Side-chain changes in an antibody Fv against a bacterial CENP-V/GFA domain

The starting design is an antibody Fv modelled against the loops and strands of a bacterial CENP-V/GFA domain-containing protein, with the heavy chain supplying most of the interface.

Target sequence: MKIEGGCYCGDVRYESTGEPTAAIQCHCRECQYITGGNPNAIMIVPADGFRFTKGEPKAFARSDLERPVTRLFCPTCGTAIGTRTPNRPDSFIIKIGTLDDPSIYKPQAAIFTIDRQPFHHIPDGLPQFERRAG

Starting design: VH: QVQLQQSGPRLVRPSQTLSLTCAISGDSISDIDAWNSWIRQSPSRGLEWLGRTEPFNPGANKYAVSVESRITVNPDTSRNQFTLQLNSVTPEDTALYYCAREEDDDERDTLKFYWGQGTLVTVSS VL: QSALTQPASVSGSPGQSITISCTGTSSDIGSSNYVHWYQQHPDKAPKVLLYEVNRRASGVSSRFSGSKSGNTASLTISGLQAEDQADYHCQSLAKSSRLVFGGGTKLTVL

The predicted pose of the binder on its target:
Amino acid sequence: MKIEGGCYCGDVRYESTGEPTAAIQCHCRECQYITGGNPNAIMIVPADGFRFTKGEPKAFARSDLERPVTRLFCPTCGTAIGTRTPNRPDSFIIKIGTLDDPSIYKPQAAIFTIDRQPFHHIPDGLPQFERRAG
Amino acid sequence: QVQLQQSGPRLVRPSQTLSLTCAISGDSISDIDAWNSWIRQSPSRGLEWLGRTEPFNPGANKYAVSVESRITVNPDTSRNQFTLQLNSVTPEDTALYYCAREEDDDERDTLKFYWGQGTLVTVSS
Amino acid sequence: QSALTQPASVSGSPGQSITISCTGTSSDIGSSNYVHWYQQHPDKAPKVLLYEVNRRASGVSSRFSGSKSGNTASLTISGLQAEDQADYHCQSLAKSSRLVFGGGTKLTVL
Repeated sequence: MKIEGGCYCGDVRYESTGEPTAAIQCHCRECQYITGGNPNAIMIVPADGFRFTKGEPKAFARSDLERPVTRLFCPTCGTAIGTRTPNRPDSFIIKIGTLDDPSIYKPQAAIFTIDRQPFHHIPDGLPQFERRAG
Repeated sequence: QVQLQQSGPRLVRPSQTLSLTCAISGDSISDIDAWNSWIRQSPSRGLEWLGRTEPFNPGANKYAVSVESRITVNPDTSRNQFTLQLNSVTPEDTALYYCAREEDDDERDTLKFYWGQGTLVTVSS
Repeated sequence: QSALTQPASVSGSPGQSITISCTGTSSDIGSSNYVHWYQQHPDKAPKVLLYEVNRRASGVSSRFSGSKSGNTASLTISGLQAEDQADYHCQSLAKSSRLVFGGGTKLTVL
């Protein structure tokens, strides 16, 4: 499956050719900071099929954590592109707002609903997990 | 607290399908940050990772190259378990089979690891 | 595809330090910090000692340490004790999303 996307200003572009392994809606507090208060809508893809085709993102990881998530964003416009996590080094996590066609995103679960704000929407019938499902 | 319980036959005839089940208690199989795998061990091959399940997209599962034409690992979220099916077995598939789970420990910024009890499967006519 | 390369056996006396190597490629050990070490006593399931190269699993002695340079990971056991006699296995994650074990190393405590 070929997916393309990039940042708002167009300086950073990417493609992904692997089969996505999950589509998730995350409600954790960290995700709320990154999205500006909403749940984080993400797709997980194989890293081996993911590459930047234009520009280079800037990376951020909290230095006070032992196993931080690495967040990639456009240095020009600030668009959050995706993340790498220590738990899934063979994967890249795409922020769905950067997809050229975001309508391909179909969430399969809501996670970290323990942090859910009253204004967060969870679609009817979507499996919910207070944390990462366990 | 988390436990993995294996079940399945201990004797399988050549050319048949080997089916094993791993039931998870104390945690959910539908965990994006957890790895649920099948591993086998024999004197000739040592430890051999066979495959893992992607509970949200089993079609994206990866398997060891040596068995990928014959293996399927399926999650069953309703029963909180995952299965191994290995088709067309031969005596070389005789091994001690384990299921294993690796998951994030939210409280300690570490990983936790769990192994099933092991099932010795003999492939013999 | 290929198993990671470990020495078949290593020996040492109580109190010594020993190191077990695990060599792969740029597509597995060289591609990420997903390198785990397992200890296995006879007739028991493997037990994780180290994960992500150098992080000790819960309850594992500080005598066990790990490192990685290029395509080679190393497990070091300091202050060798009789109970350390076991098989040791390394594991890595390849870029292909396939996990791979080493062939295993038998440690004998003399």

Residues marked heavy or light are the antibody's, numbered sequentially along each chain, and all others are the target's. Acidic side chains face the target's arginines: heavy D33, D104 and D106 pair with R132, heavy D104 and light E52 with R67, and heavy E54 with R88. Heavy R52 and light R55 pair with D90 and E66, respectively. Heavy F56 lies against A22, I24, Q108 and A109, heavy I32 against I44, and light L93 against P89 and D90.

All structures, and the effect of every change, are inferred from computed models rather than measured. Each step alters the parent sequence, meaning the best design so far.

What does heavy D104T do in CDR-H3? It ranks far worse and is discarded. The aspartate forms salt bridges with R67 and R132 and a hydrogen bond with N87, whereas the threonine variant cannot be placed reliably on the target. Threonine removes the charge and adds a branch near the backbone, but without a trustworthy structure the cause stays open.

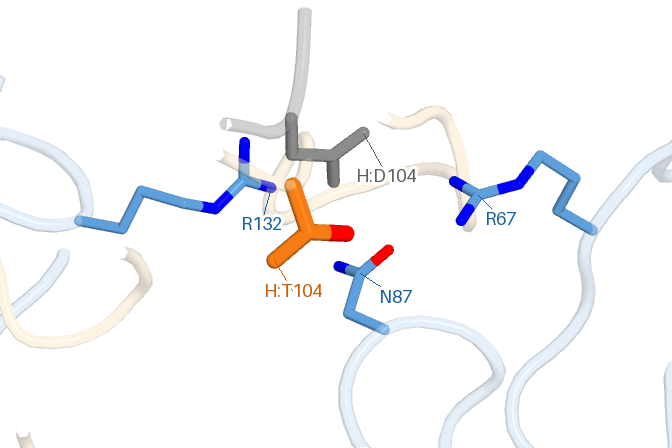
Heavy D104T is overlaid on the parent's pose, with the old side chain gray, the new one orange, and target R67, N87 and R132 blue. Here and below, any dashes link polar atoms that lie close in one sampled model; the text counts only contacts that most of the models share.

How does heavy G59K fare in CDR-H2? The change is predicted to be advantageous and enters the parent sequence. Glycine makes no lasting contact, while lysine reaches E19. A long, positive side chain plausibly suits this acidic neighbour, although no salt bridge appears.

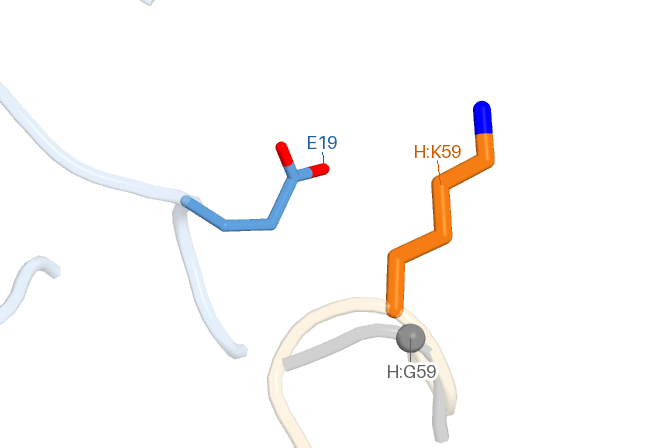
Heavy G59K is shown with target E19.

What follows from heavy D27L in CDR-H1? The design ranks worse, so aspartate stays. It only grazes A133 and G134 at the end of the target chain, and leucine finds no steady partner. Heavy I32 also loses its contact with I44, suggesting an indirect cost through the seating of the loop.

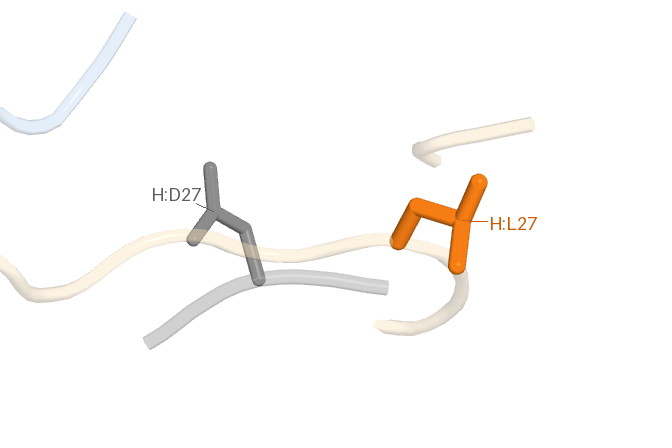
Heavy D27L is shown with the parent overlaid on the variant's pose.

And what of methionine there, heavy D27M? This is predicted to be tolerated, ranking about level, and is not adopted. Methionine rests against A133, and heavy D109 gains hydrogen bonds to the backbone of E66 and R67. However, heavy D104 loses its hydrogen bond to N87, and heavy R52 nears the similarly charged R88. The gains and losses may cancel.

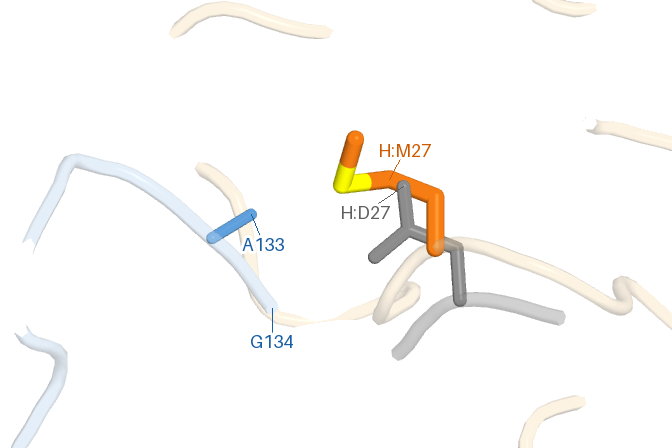
Heavy D27M is shown with target A133 and G134.

What if heavy D27K reverses the charge? The ranking is essentially unchanged, and the parent sequence stands. Lysine has no steady contact, though heavy D109 gains a hydrogen bond to the R67 backbone. Since either charge is accepted at this peripheral position, loss of the acid is unlikely to explain the leucine result.

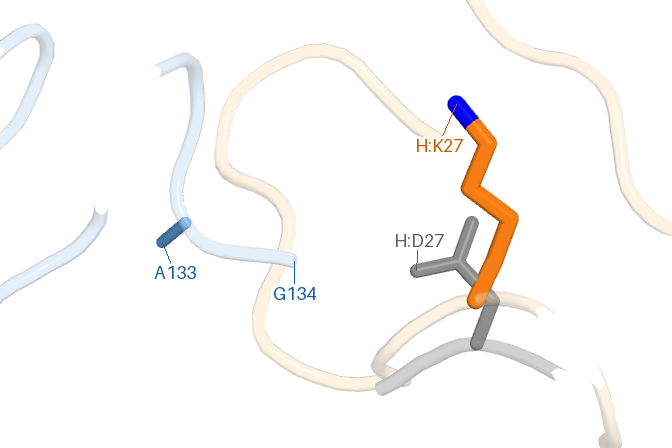
Heavy D27K appears beside target A133 and G134.

How does CDR-H1 respond to heavy D33P? The change is predicted to be severely damaging and is dropped. Aspartate lies against N87 and forms a salt bridge with R132; with proline, no dependable arrangement of the complex emerges. Proline removes the charge, restricts the backbone and lacks an amide hydrogen, and any of these could be responsible.

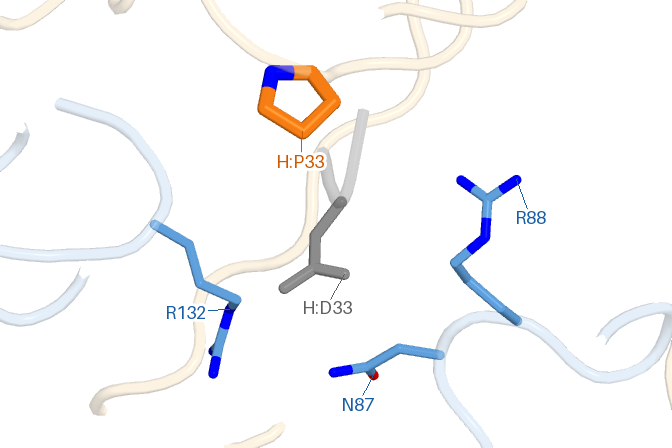
Heavy D33P is overlaid on the parent's pose near target N87, R88 and R132.

What happens with heavy R101S, at the base of CDR-H3? It ranks far worse, and arginine is retained. The arginine has no steady target contact, yet the serine variant has no reliable placement, so direct contacts do not explain the result. This residue may support the loop's shape from within the antibody.

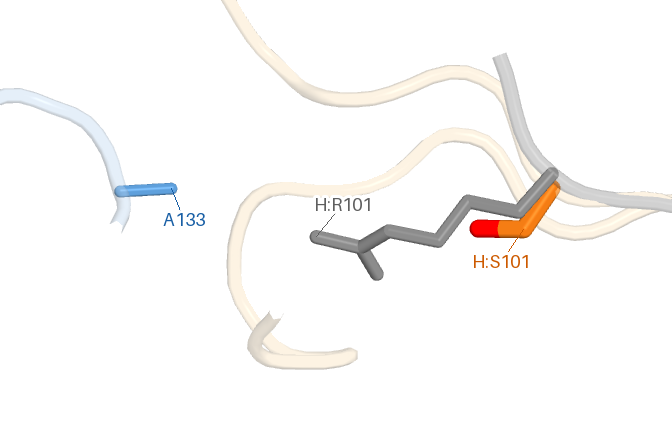
Heavy R101S is overlaid on the parent's pose with target A133.

What is the effect of heavy A60P in CDR-H2? This step is predicted to be damaging and is not kept. Alanine sits against E19 and T21, and proline holds neither. Nearby, heavy E54 loses T21 and its salt bridge to R88, and heavy F56 loses A22. New contacts from heavy D33 to R88 and from heavy W35 to N87 and R88 apparently fail to compensate. Proline probably bends the loop away from its fit along the target strand.

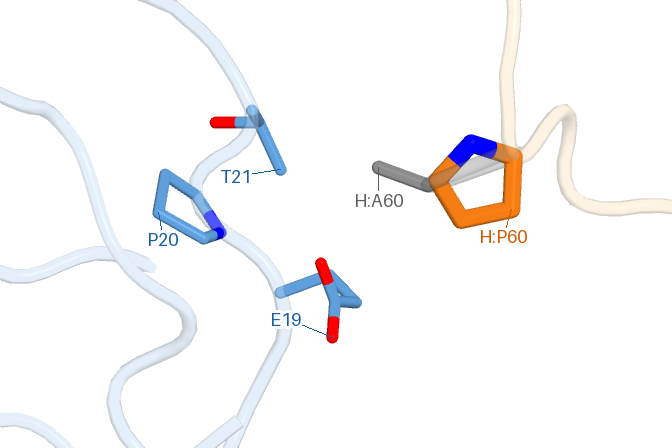
Heavy A60P is shown with target E19, P20 and T21.

Where does light S97G, in CDR-L3, leave the design? It ranks about the same, and serine stays. The serine hydrogen-bonds to D90, which glycine merely brushes, and heavy R52 moves close to R88 in the variant. The hydrogen bond seems dispensable, perhaps because D90 has other partners.

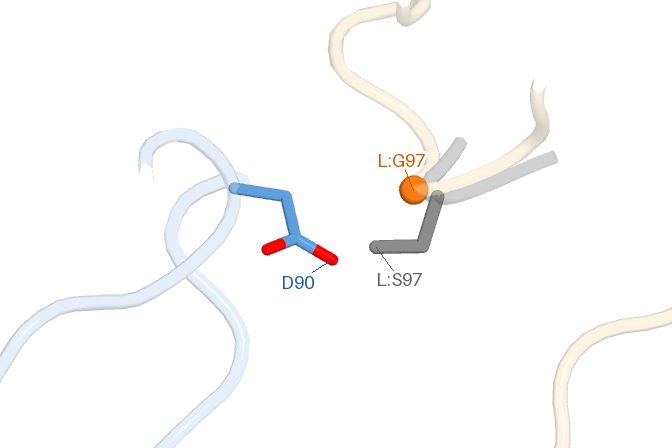
Light S97G is shown with target D90.

What does heavy D104V do? It ranks better and joins heavy G59K in the parent sequence. Valine gives up the salt bridges to R67 and R132 and the hydrogen bond to N87, but still rests against N87. Meanwhile, heavy D106 gains a salt bridge with R131, and light E52 settles against R67.

An acid is therefore not required here, and branching alone cannot explain the threonine result, since valine has nearly the same shape. The site may prefer a methyl group to threonine's hydroxyl, although the two changes were made in different parent sequences.

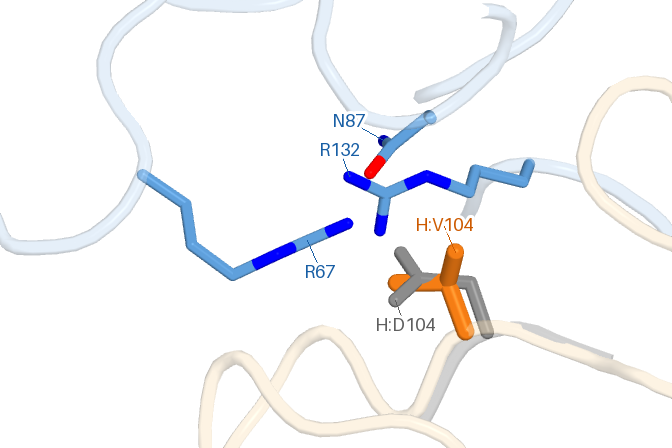
Heavy D104V is shown among target R67, N87 and R132.

How does heavy D109A fare, further along CDR-H3? It is predicted to be tolerated, with no clear gain, and is not carried forward. Aspartate forms a salt bridge with R67, which alanine scarcely reaches. The new heavy D106 bridge and the closer light E52 packing also go, while light R55 gains a hydrogen bond to the E66 backbone. The charge of light E52 may be enough to satisfy R67.

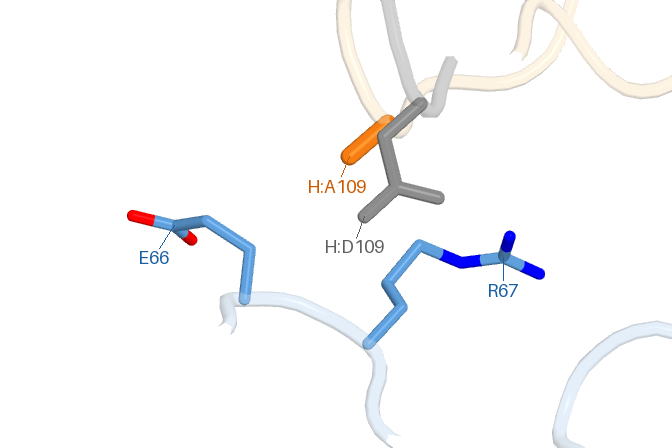
Heavy D109A is shown with target E66 and R67.

What comes of light E52K in CDR-L2? The variant ranks far worse and is set aside. Glutamate lies along R67 in a salt bridge, whereas lysine only skims E66, and the antibody shifts on the target. Heavy R52 loses its bridge to D90, heavy W35 leaves P89 and heavy D33 leaves N87, though other contacts form, including ones to F129 and I24. Repulsion between lysine and R67 is a likely trigger.

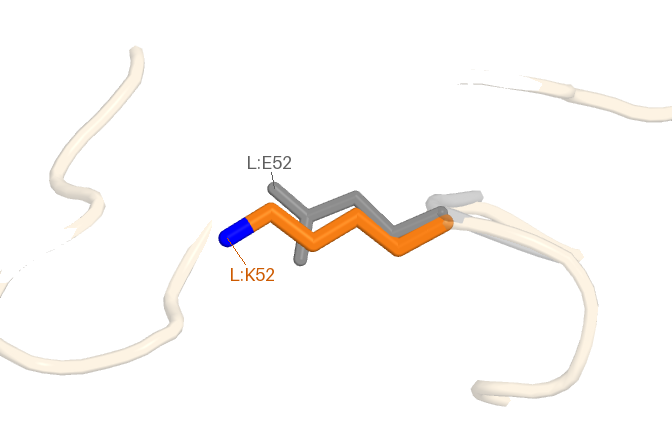
Light E52K is shown with the parent overlaid on the variant's pose.

What about heavy E54D in CDR-H2? The change is predicted to be damaging, so glutamate remains. Glutamate rests on T21 and forms a salt bridge with R88, while aspartate hardly meets either. The charge is the same but the side chain is one carbon shorter, which points to reach as the requirement.

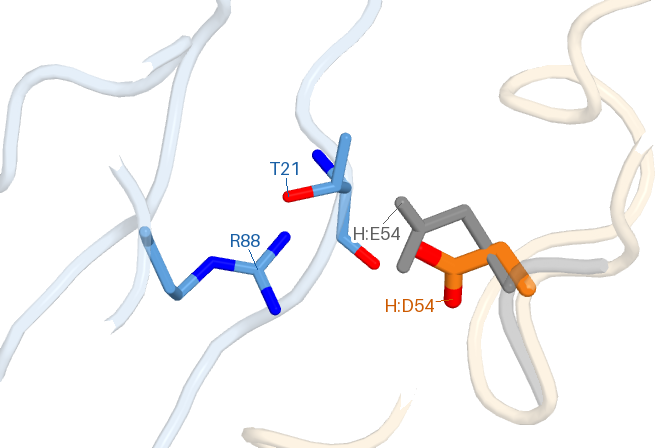
Heavy E54D is shown with target T21 and R88.

How does heavy S30L play out in CDR-H1? It is predicted to be advantageous and is taken into the parent sequence. Serine makes only glancing contact with F129, A133 and G134. Leucine fits against F129, and heavy F56 also picks up contact with I24. Covering an aromatic ring with a larger nonpolar side chain is a plausible source of the gain.

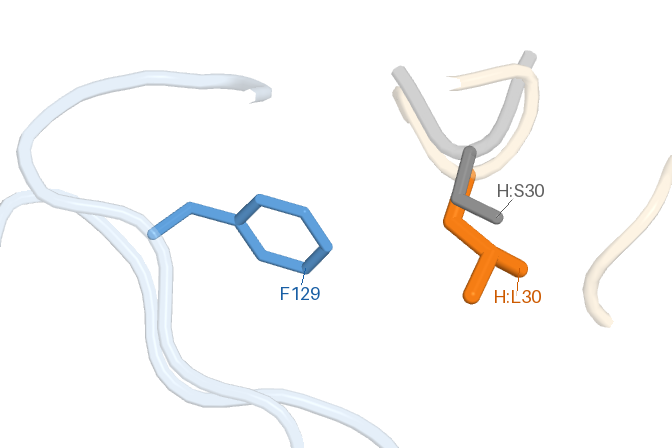
Heavy S30L is shown with target F129.

What does heavy F56Y do in CDR-H2? It ranks level with the parent sequence, which keeps phenylalanine. Both rings lie against A22, I24, Q108 and A109, with the same backbone hydrogen bond to Q108, so the patch appears to have room for a hydroxyl. Elsewhere, heavy D106 loses F112 and its bridge to R131, and heavy E107 loses its packing against R131, at no evident net cost.

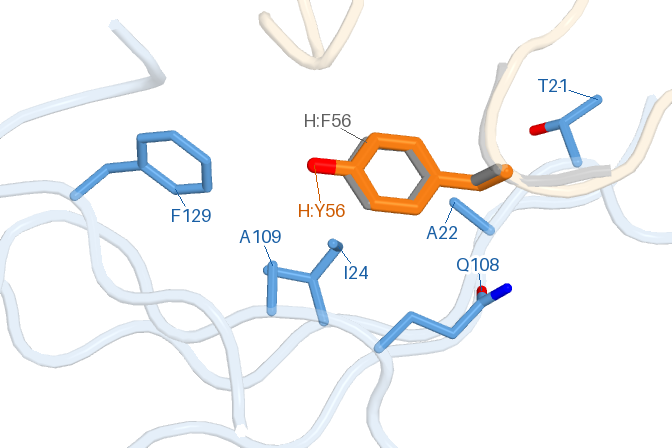
Heavy F56Y is shown with target T21, A22, I24, Q108, A109 and F129.

The best design overall combines heavy S30L, G59K and D104V. It ranks far better than the start, and its interface is predicted with confidence.

Final design: VH: QVQLQQSGPRLVRPSQTLSLTCAISGDSILDIDAWNSWIRQSPSRGLEWLGRTEPFNPKANKYAVSVESRITVNPDTSRNQFTLQLNSVTPEDTALYYCAREEVDDERDTLKFYWGQGTLVTVSS VL: QSALTQPASVSGSPGQSITISCTGTSSDIGSSNYVHWYQQHPDKAPKVLLYEVNRRASGVSSRFSGSKSGNTASLTISGLQAEDQADYHCQSLAKSSRLVFGGGTKLTVL

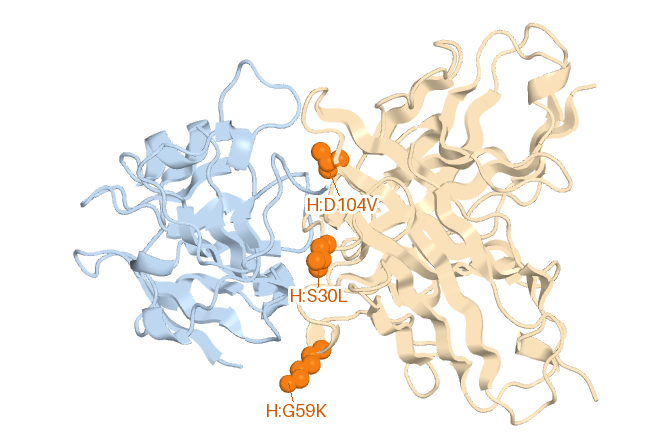
The final complex has the target in pale blue, the antibody in pale orange, and heavy L30, K59 and V104 as orange spheres.

Against this target, the predictions favor acids that reach its arginines: light E52 at R67, and the full length of heavy E54 at R88. Heavy D106 and E107 face R131 and heavy R52 pairs with D90, though none of these was varied. The predictions also favor nonpolar side chains at heavy 30 against F129 and heavy 104 against N87, along with lysine at heavy 59 beside E19. Either phenylalanine or tyrosine serves at heavy 56, and the polar contacts of heavy D109 and light S97 appear optional.

The predictions disfavor lysine at light 52, a shorter acid at heavy 54, proline at heavy 33 or 60, threonine at heavy 104 and leucine at heavy 27. They also favor keeping heavy R101, which seems to matter without steadily touching the target.